Student: The target is a bacterial thiamine pyrophosphate enzyme N-terminal TPP-binding domain-containing protein: MVEKILDALNAHNINMATGVPDGWIVPIINGLSNDDRFDYIAAAREEECFGIAAGIAMSGKRVLVVMQNSGFLNSVGAYTTLCQKYQTPFVCLIAHRGGINDANGYDPNKYRSFEAITRGMNLFVHETTWETIATDIPKAMARSEGAGEPSFVTLTDRPAS

The starting design is a 92-residue minibinder: MKRIREVVEELFKDGSPEQRELVELLLDLIEEEIEIKEEQEEDDDDDDDDEKEELKEKFEEALEKLAELSADNIKEGAGVYLLFSFFESKVS

Modelled complex:
Amino acid sequence: MVEKILDALNAHNINMATGVPDGWIVPIINGLSNDDRFDYIAAAREEECFGIAAGIAMSGKRVLVVMQNSGFLNSVGAYTTLCQKYQTPFVCLIAHRGGINDANGYDPNKYRSFEAITRGMNLFVHETTWETIATDIPKAMARSEGAGEPSFVTLTDRPAS
Amino acid sequence: MKRIREVVEELFKDGSPEQRELVELLLDLIEEEIEIKEEQEEDDDDDDDDEKEELKEKFEEALEKLAELSADNIKEGAGVYLLFSFFESKVS
């Protein structure tokens, strides 16, 4: 599963990534960190990811950003200032926690706030699955480059065990 | 380079003279890195590896100073991360 995702990223020249870990996306982060085809830049805080992503995008390279939904909520200011204002293309993979499928904690406020805020910001948000993510991320990257703005891809369930 | 220079200068437009001097130094170091990489692609000269390492050390030192001066400003802090990641992506 993770190897298929990594192969798809590499095939589409998405060789740089940054993020903050979450239990659902840790397998992807570990895969990126342990594979010489990729340069994963761990961030201490989610707002740092958007500065990192903007710099990579301006250099002409593709980047995958990974974080939890609450991490995006904490970083809206950095996102609007850096990524939205300067129209930097990239894909942000979101662990969309707090919904009905989150076994560790049902937190509808976090879930609904992400939905409301991203809708209010007119962001491109596409729900993906673990079965289609290897196709959905490259498609979102192409959309992001065509539109001149980031694309968001959300996972609403944990990886299969 | 033209786009990143414009963006970074805008992010630091209200910065101190020291901050703006560091920004110009960092941008010049990025341009130098790009020139070294272009030379390396045209010939296979191992001397460029030592030059790249020295340039990276200069970049990191200047960036660290800028980060300290920019710690309390959201726009300037964002500029620091942007400069860092742009340089890292060109080195790779």

Where do they meet?

Tutor: Mainly on the target's helical stretches from Glu47 to Ser59 and Ala78 to Tyr86, with strand residues Met16, Asp39 and Ile41 and loop residue Lys61 nearby. The binder's fourth helix makes most contacts, helped by its first. Every structure and binding effect here is computed, not measured.

Student: What does p.Ser92Trp do at the binder's tip?

Tutor: It is predicted to be neutral. Serine grazes target Asp39 and Lys61. Tryptophan lies against Met16, Arg37, Phe38 and Asp39 and forms a backbone hydrogen bond with Lys61, yet these additions bring no clear advantage. Ser92 stays.

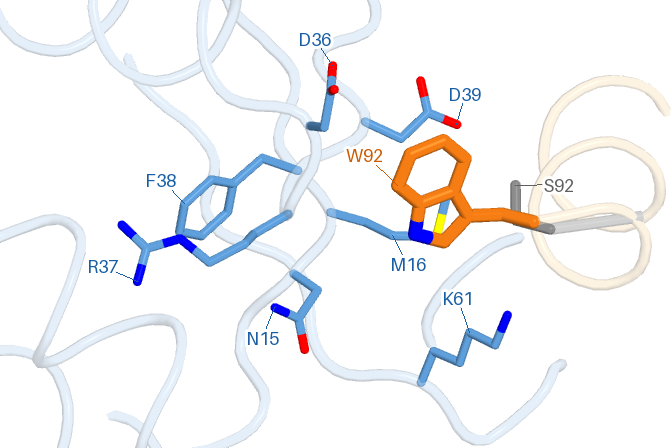
The p.Ser92Trp edit near target Met16, Phe38, Asp39 and Lys61, with the old side chain gray, the new one orange and target residues blue. The close-ups each come from a single predicted structure, whose polar contacts are dashed; the text counts only contacts that most of the models share.

Student: And p.Ser85Asp, in the fourth helix?

Tutor: That is a large predicted loss. Serine nestles against target Ile52 and Ile56, hydrogen-bonding to the Ile52 backbone. Aspartate yields no reliable placement of the binder; presumably a larger, charged group suits this tight, nonpolar spot poorly.

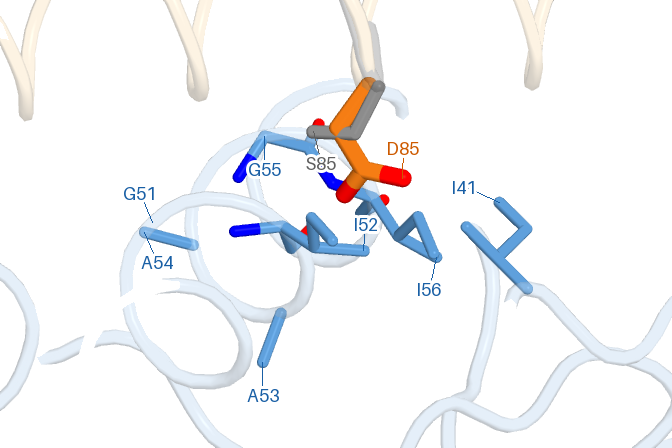
The p.Ser85Asp variant laid onto the earlier pose, near target Ile52, Gly55 and Ile56.

Student: What about p.Val7His, in the first helix?

Tutor: It is predicted to bind more weakly. Valine rests against target Met58 and Tyr86, while with histidine the binding arrangement is uncertain. A polar ring may be a poor substitute for that compact, hydrophobic contact.

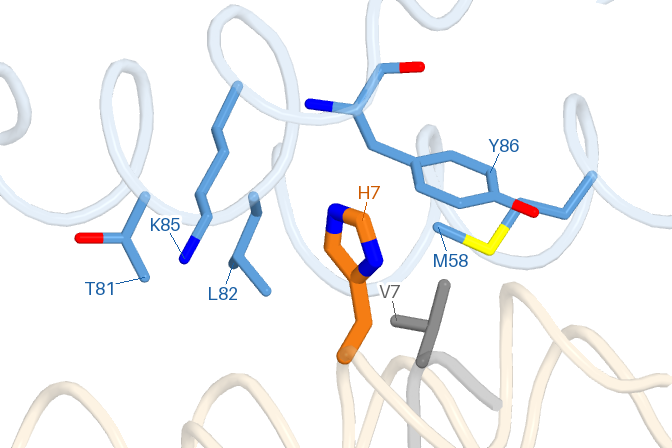
The p.Val7His edit near target Met58 and Tyr86.

Student: How does p.Tyr81Asn fare?

Tutor: The calculation favors it, and it becomes the working design. Tyrosine hydrogen-bonds to target Glu48 and contacts Glu48, Gly51 and Ile52. Asparagine keeps only Gly51 and Ile52. The lost contacts don't explain the gain, though a smaller residue might let the fourth helix sit more comfortably.

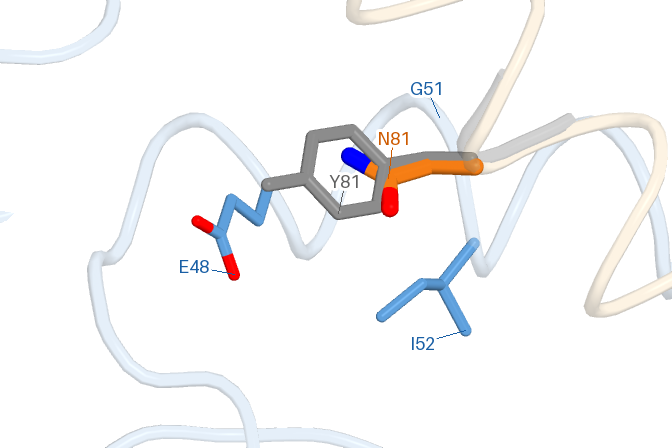
The p.Tyr81Asn edit near target Glu48, Gly51 and Ile52.

Student: What happens with p.Arg3Leu?

Tutor: Predicted binding is about the same. Arginine, in the first helix, hydrogen-bonds to the backbone of target Tyr86. With leucine the binder adopts another pose, where this residue meets Asn15, Met16 and Asp39, with a backbone hydrogen bond to Asp39. That says little about leucine in the original pose, and Arg3 stays.

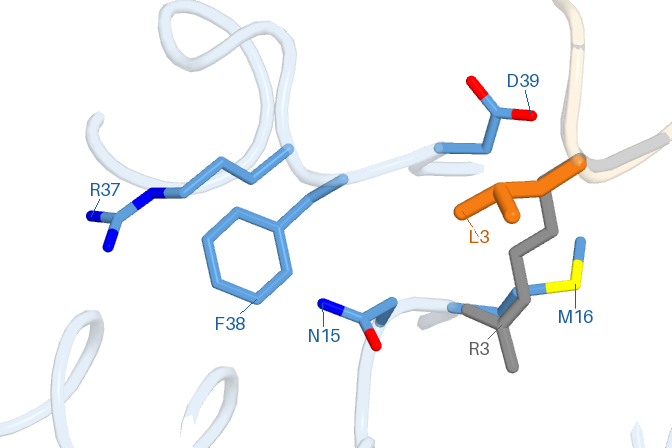
The p.Arg3Leu edit near target Asn15, Met16 and Asp39, with the old binder laid onto the new pose.

Student: And p.Arg3Lys?

Tutor: The predicted effect is negligible. Lysine, also long and positive, preserves the hydrogen bond to the target's Tyr86 backbone and leans against that residue too. It seems to do the same job, so the working design keeps arginine.

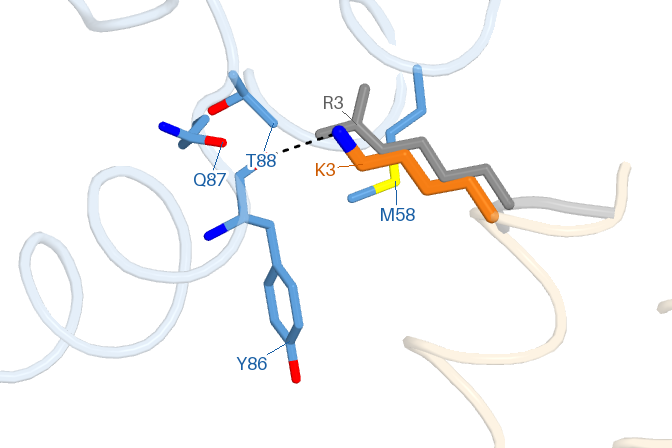
The p.Arg3Lys edit near target Tyr86, Gln87 and Thr88.

Student: What does p.Ser85Glu do?

Tutor: It is strongly disfavored by the calculation. Serine's fit against target Ile52 and Ile56 gives way to a complex that cannot be modelled with confidence. Glutamate's extra reach apparently solves nothing: like aspartate, it brings bulk and charge to a close approach.

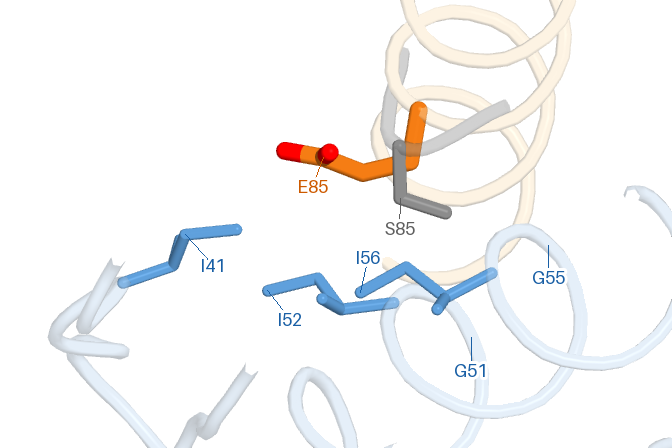
The p.Ser85Glu edit near target Ile52, Gly55 and Ile56.

Student: How about p.Ala78Leu, in the fourth helix?

Tutor: This is a predicted gain, and it joins Asn81 in the working design. Alanine touches only target Leu82; leucine also reaches target Ala78, plausibly covering that hydrophobic patch better.

Elsewhere, binder Asn81 meets target Glu48, the two chains' Leu82 residues touch, and binder Ser85 hydrogen-bonds to the target's Ile56 backbone. Binder Glu10 loses a salt bridge with target Lys85, and binder Leu11 leaves target Leu82, so the benefit may reflect this wider adjustment.

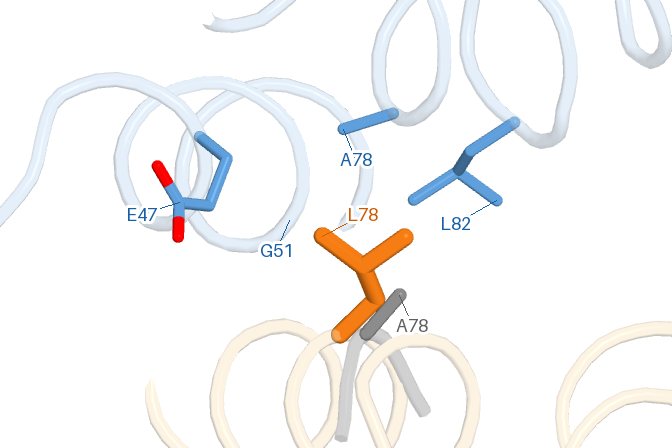
The p.Ala78Leu edit near target Ala78 and Leu82.

Student: And p.Leu82Thr on the binder?

Tutor: It is predicted to be neutral. Leucine contacts target Ala54, Gly55, Met58 and Leu82. Threonine keeps only Gly55 but hydrogen-bonds to the Gly51 backbone, while binder Arg3 and Ile4 pick up target Met58. These changes may offset one another. Leucine stays.

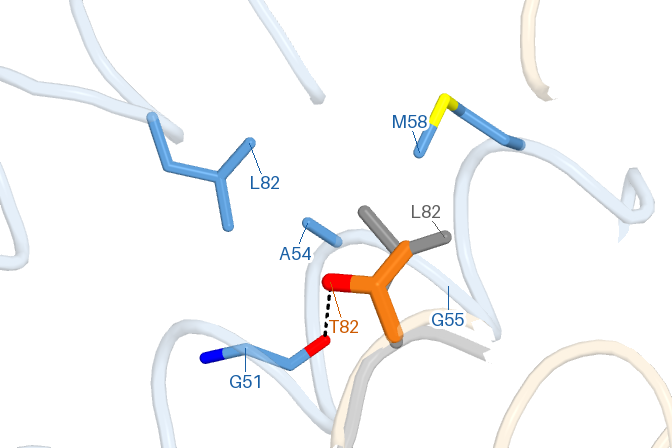
The p.Leu82Thr edit near target Gly51, Ala54, Gly55 and Met58.

Student: What follows from p.Phe86Gly?

Tutor: It is predicted to bind far more weakly. In the fourth helix, phenylalanine covers target Gly55, Met58 and Ser59. Glycine leaves no dependable pose, probably because that broad hydrophobic contact disappears; it may also loosen the helix.

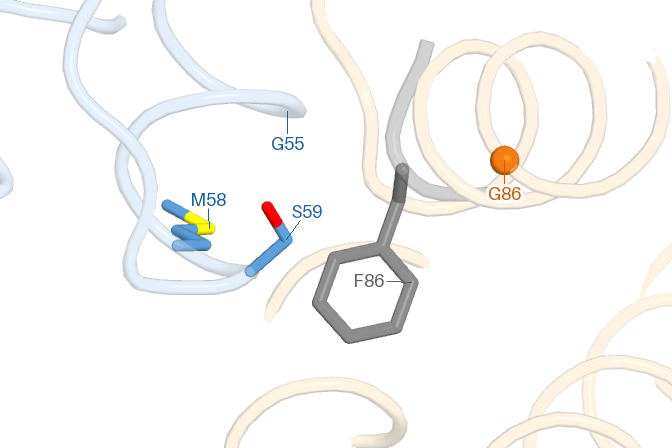
The p.Phe86Gly variant laid onto the earlier pose, near target Gly55, Met58 and Ser59.

Student: And p.Ser85Gly?

Tutor: The predicted effect is positive, and it enters the working design. Serine by now hydrogen-bonds to the backbones of target Ile52 and Ile56, whereas glycine merely brushes them and Gly55.

Binder Phe84 gains target Ile52, binder Glu88 gains target Ile41, and binder Ser92 forms a backbone hydrogen bond with target Lys61. Binder Asn81 and Lys90 lose target Ile52 and Ser59, respectively. Together with the aspartate and glutamate results, this suggests that leaving room here matters more than serine's hydrogen bonds.

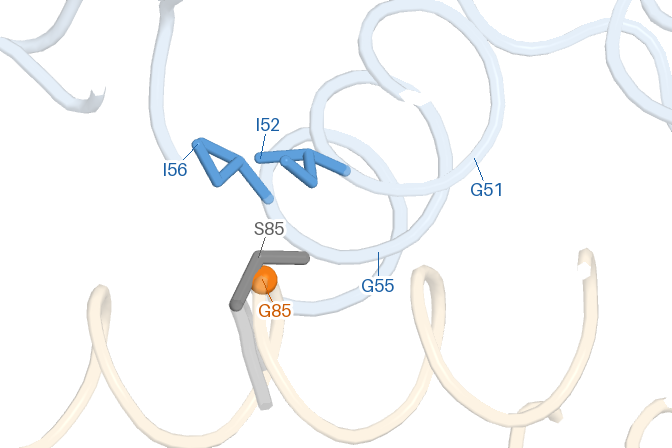
The p.Ser85Gly edit near target Ile52, Gly55 and Ile56.

Student: What about p.Phe86Pro?

Tutor: It is predicted to be highly deleterious, and the binder's position becomes uncertain. Proline can bend a helix, but it also shares a likely problem with glycine: neither replaces the aromatic ring over target Gly55, Met58 and Ser59.

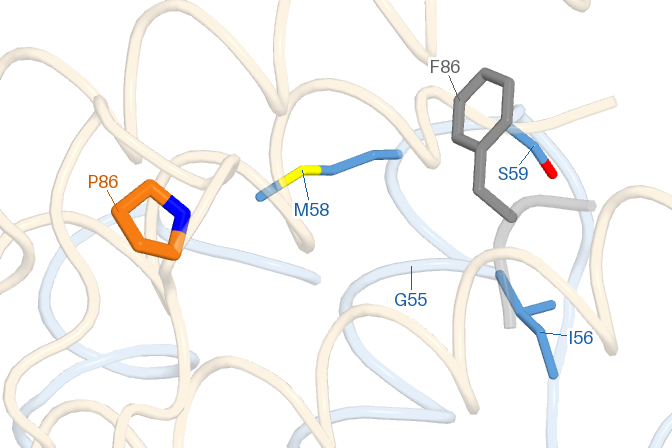
The p.Phe86Pro variant laid onto the earlier pose, near target Gly55, Met58 and Ser59.

Student: How does p.Phe84Tyr compare?

Tutor: Predicted binding hardly changes. Both rings reach from the fourth helix to target Ile41 and Ile52, and the added hydroxyl finds no hydrogen-bond partner on the target. Phe84 stays.

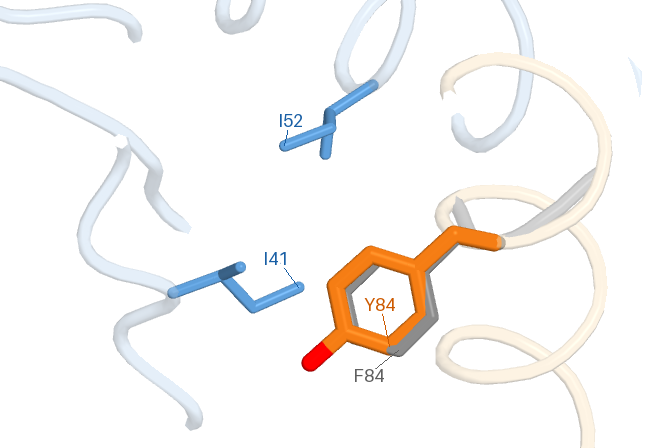
The p.Phe84Tyr edit near target Ile41 and Ile52.

Student: And p.Glu88Ala?

Tutor: The calculation shows no clear preference. Glutamate touches target Ile41 but sits near the like charge of Asp39. Alanine removes that charge yet only skims Met16 and Ile41, and binder Ser92 loses its backbone bond to target Lys61. Less repulsion may be balanced by less contact. Glu88 stays.

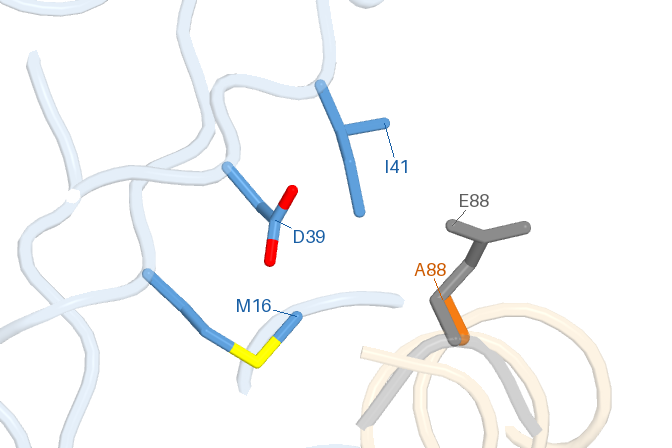
The p.Glu88Ala edit near target Met16, Asp39 and Ile41.

Student: What does p.Leu82Met do on the binder?

Tutor: Its predicted effect is neutral, so leucine remains. Methionine, similarly hydrophobic, keeps target Ala54, Met58 and Leu82 while trading Gly55 for Gly51. Binder Ile4 and Leu11 gain target Met58 and Leu82, respectively, but binder Ser92 loses its backbone bond to target Lys61.

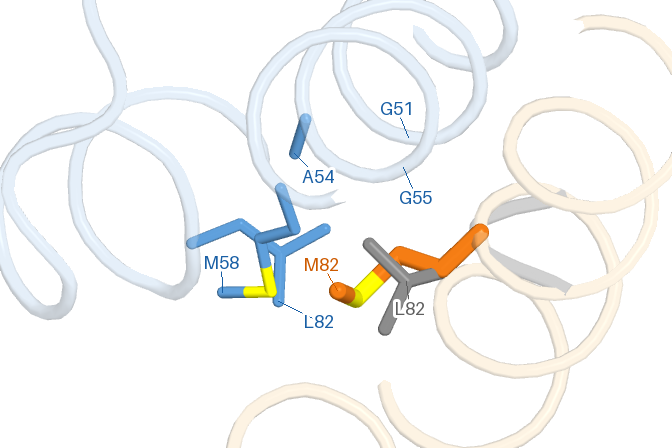
The p.Leu82Met edit near target Gly51, Ala54, Met58 and Leu82.

Student: Which design comes out best overall?

Tutor: The one carrying p.Tyr81Asn, p.Ala78Leu and p.Ser85Gly. It is predicted to bind much more tightly than the start, with a confidently modelled interface. Its sequence is: MKRIREVVEELFKDGSPEQRELVELLLDLIEEEIEIKEEQEEDDDDDDDDEKEELKEKFEEALEKLAELSADNIKEGLGVNLLFGFFESKVS

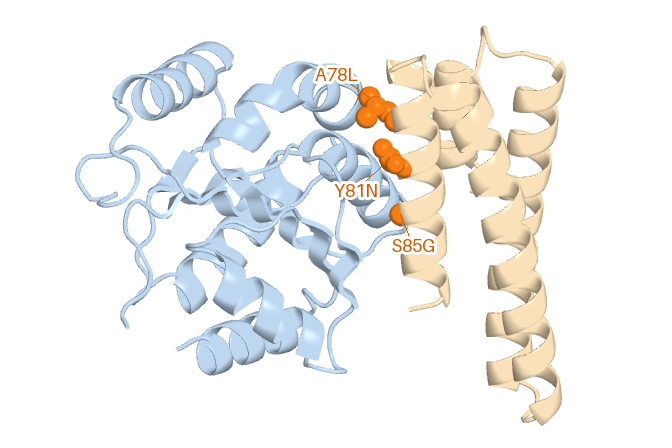
The whole final complex, with the target pale blue, the binder pale orange and side chains that differ from the start as orange spheres.

Student: So what does this target want from a binder?

Tutor: The predictions favor a helix lying close along target Gly51 to Ser59, with glycine at binder position 85 and asparagine over tyrosine at 81. Hydrophobic side chains appear to carry the interface: binder Phe86 over target Gly55, Met58 and Ser59, binder Leu78 against target Ala78, Thr81 and Leu82, and binder Val7 beside target Met58 and Tyr86.

There is latitude on the binder for arginine or lysine at 3, leucine, methionine or threonine at 82, either tested aromatic at 84, glutamate or alanine at 88, and serine or tryptophan at 92. The predictions argue against acidic residues at 85, glycine or proline at 86, and histidine at 7.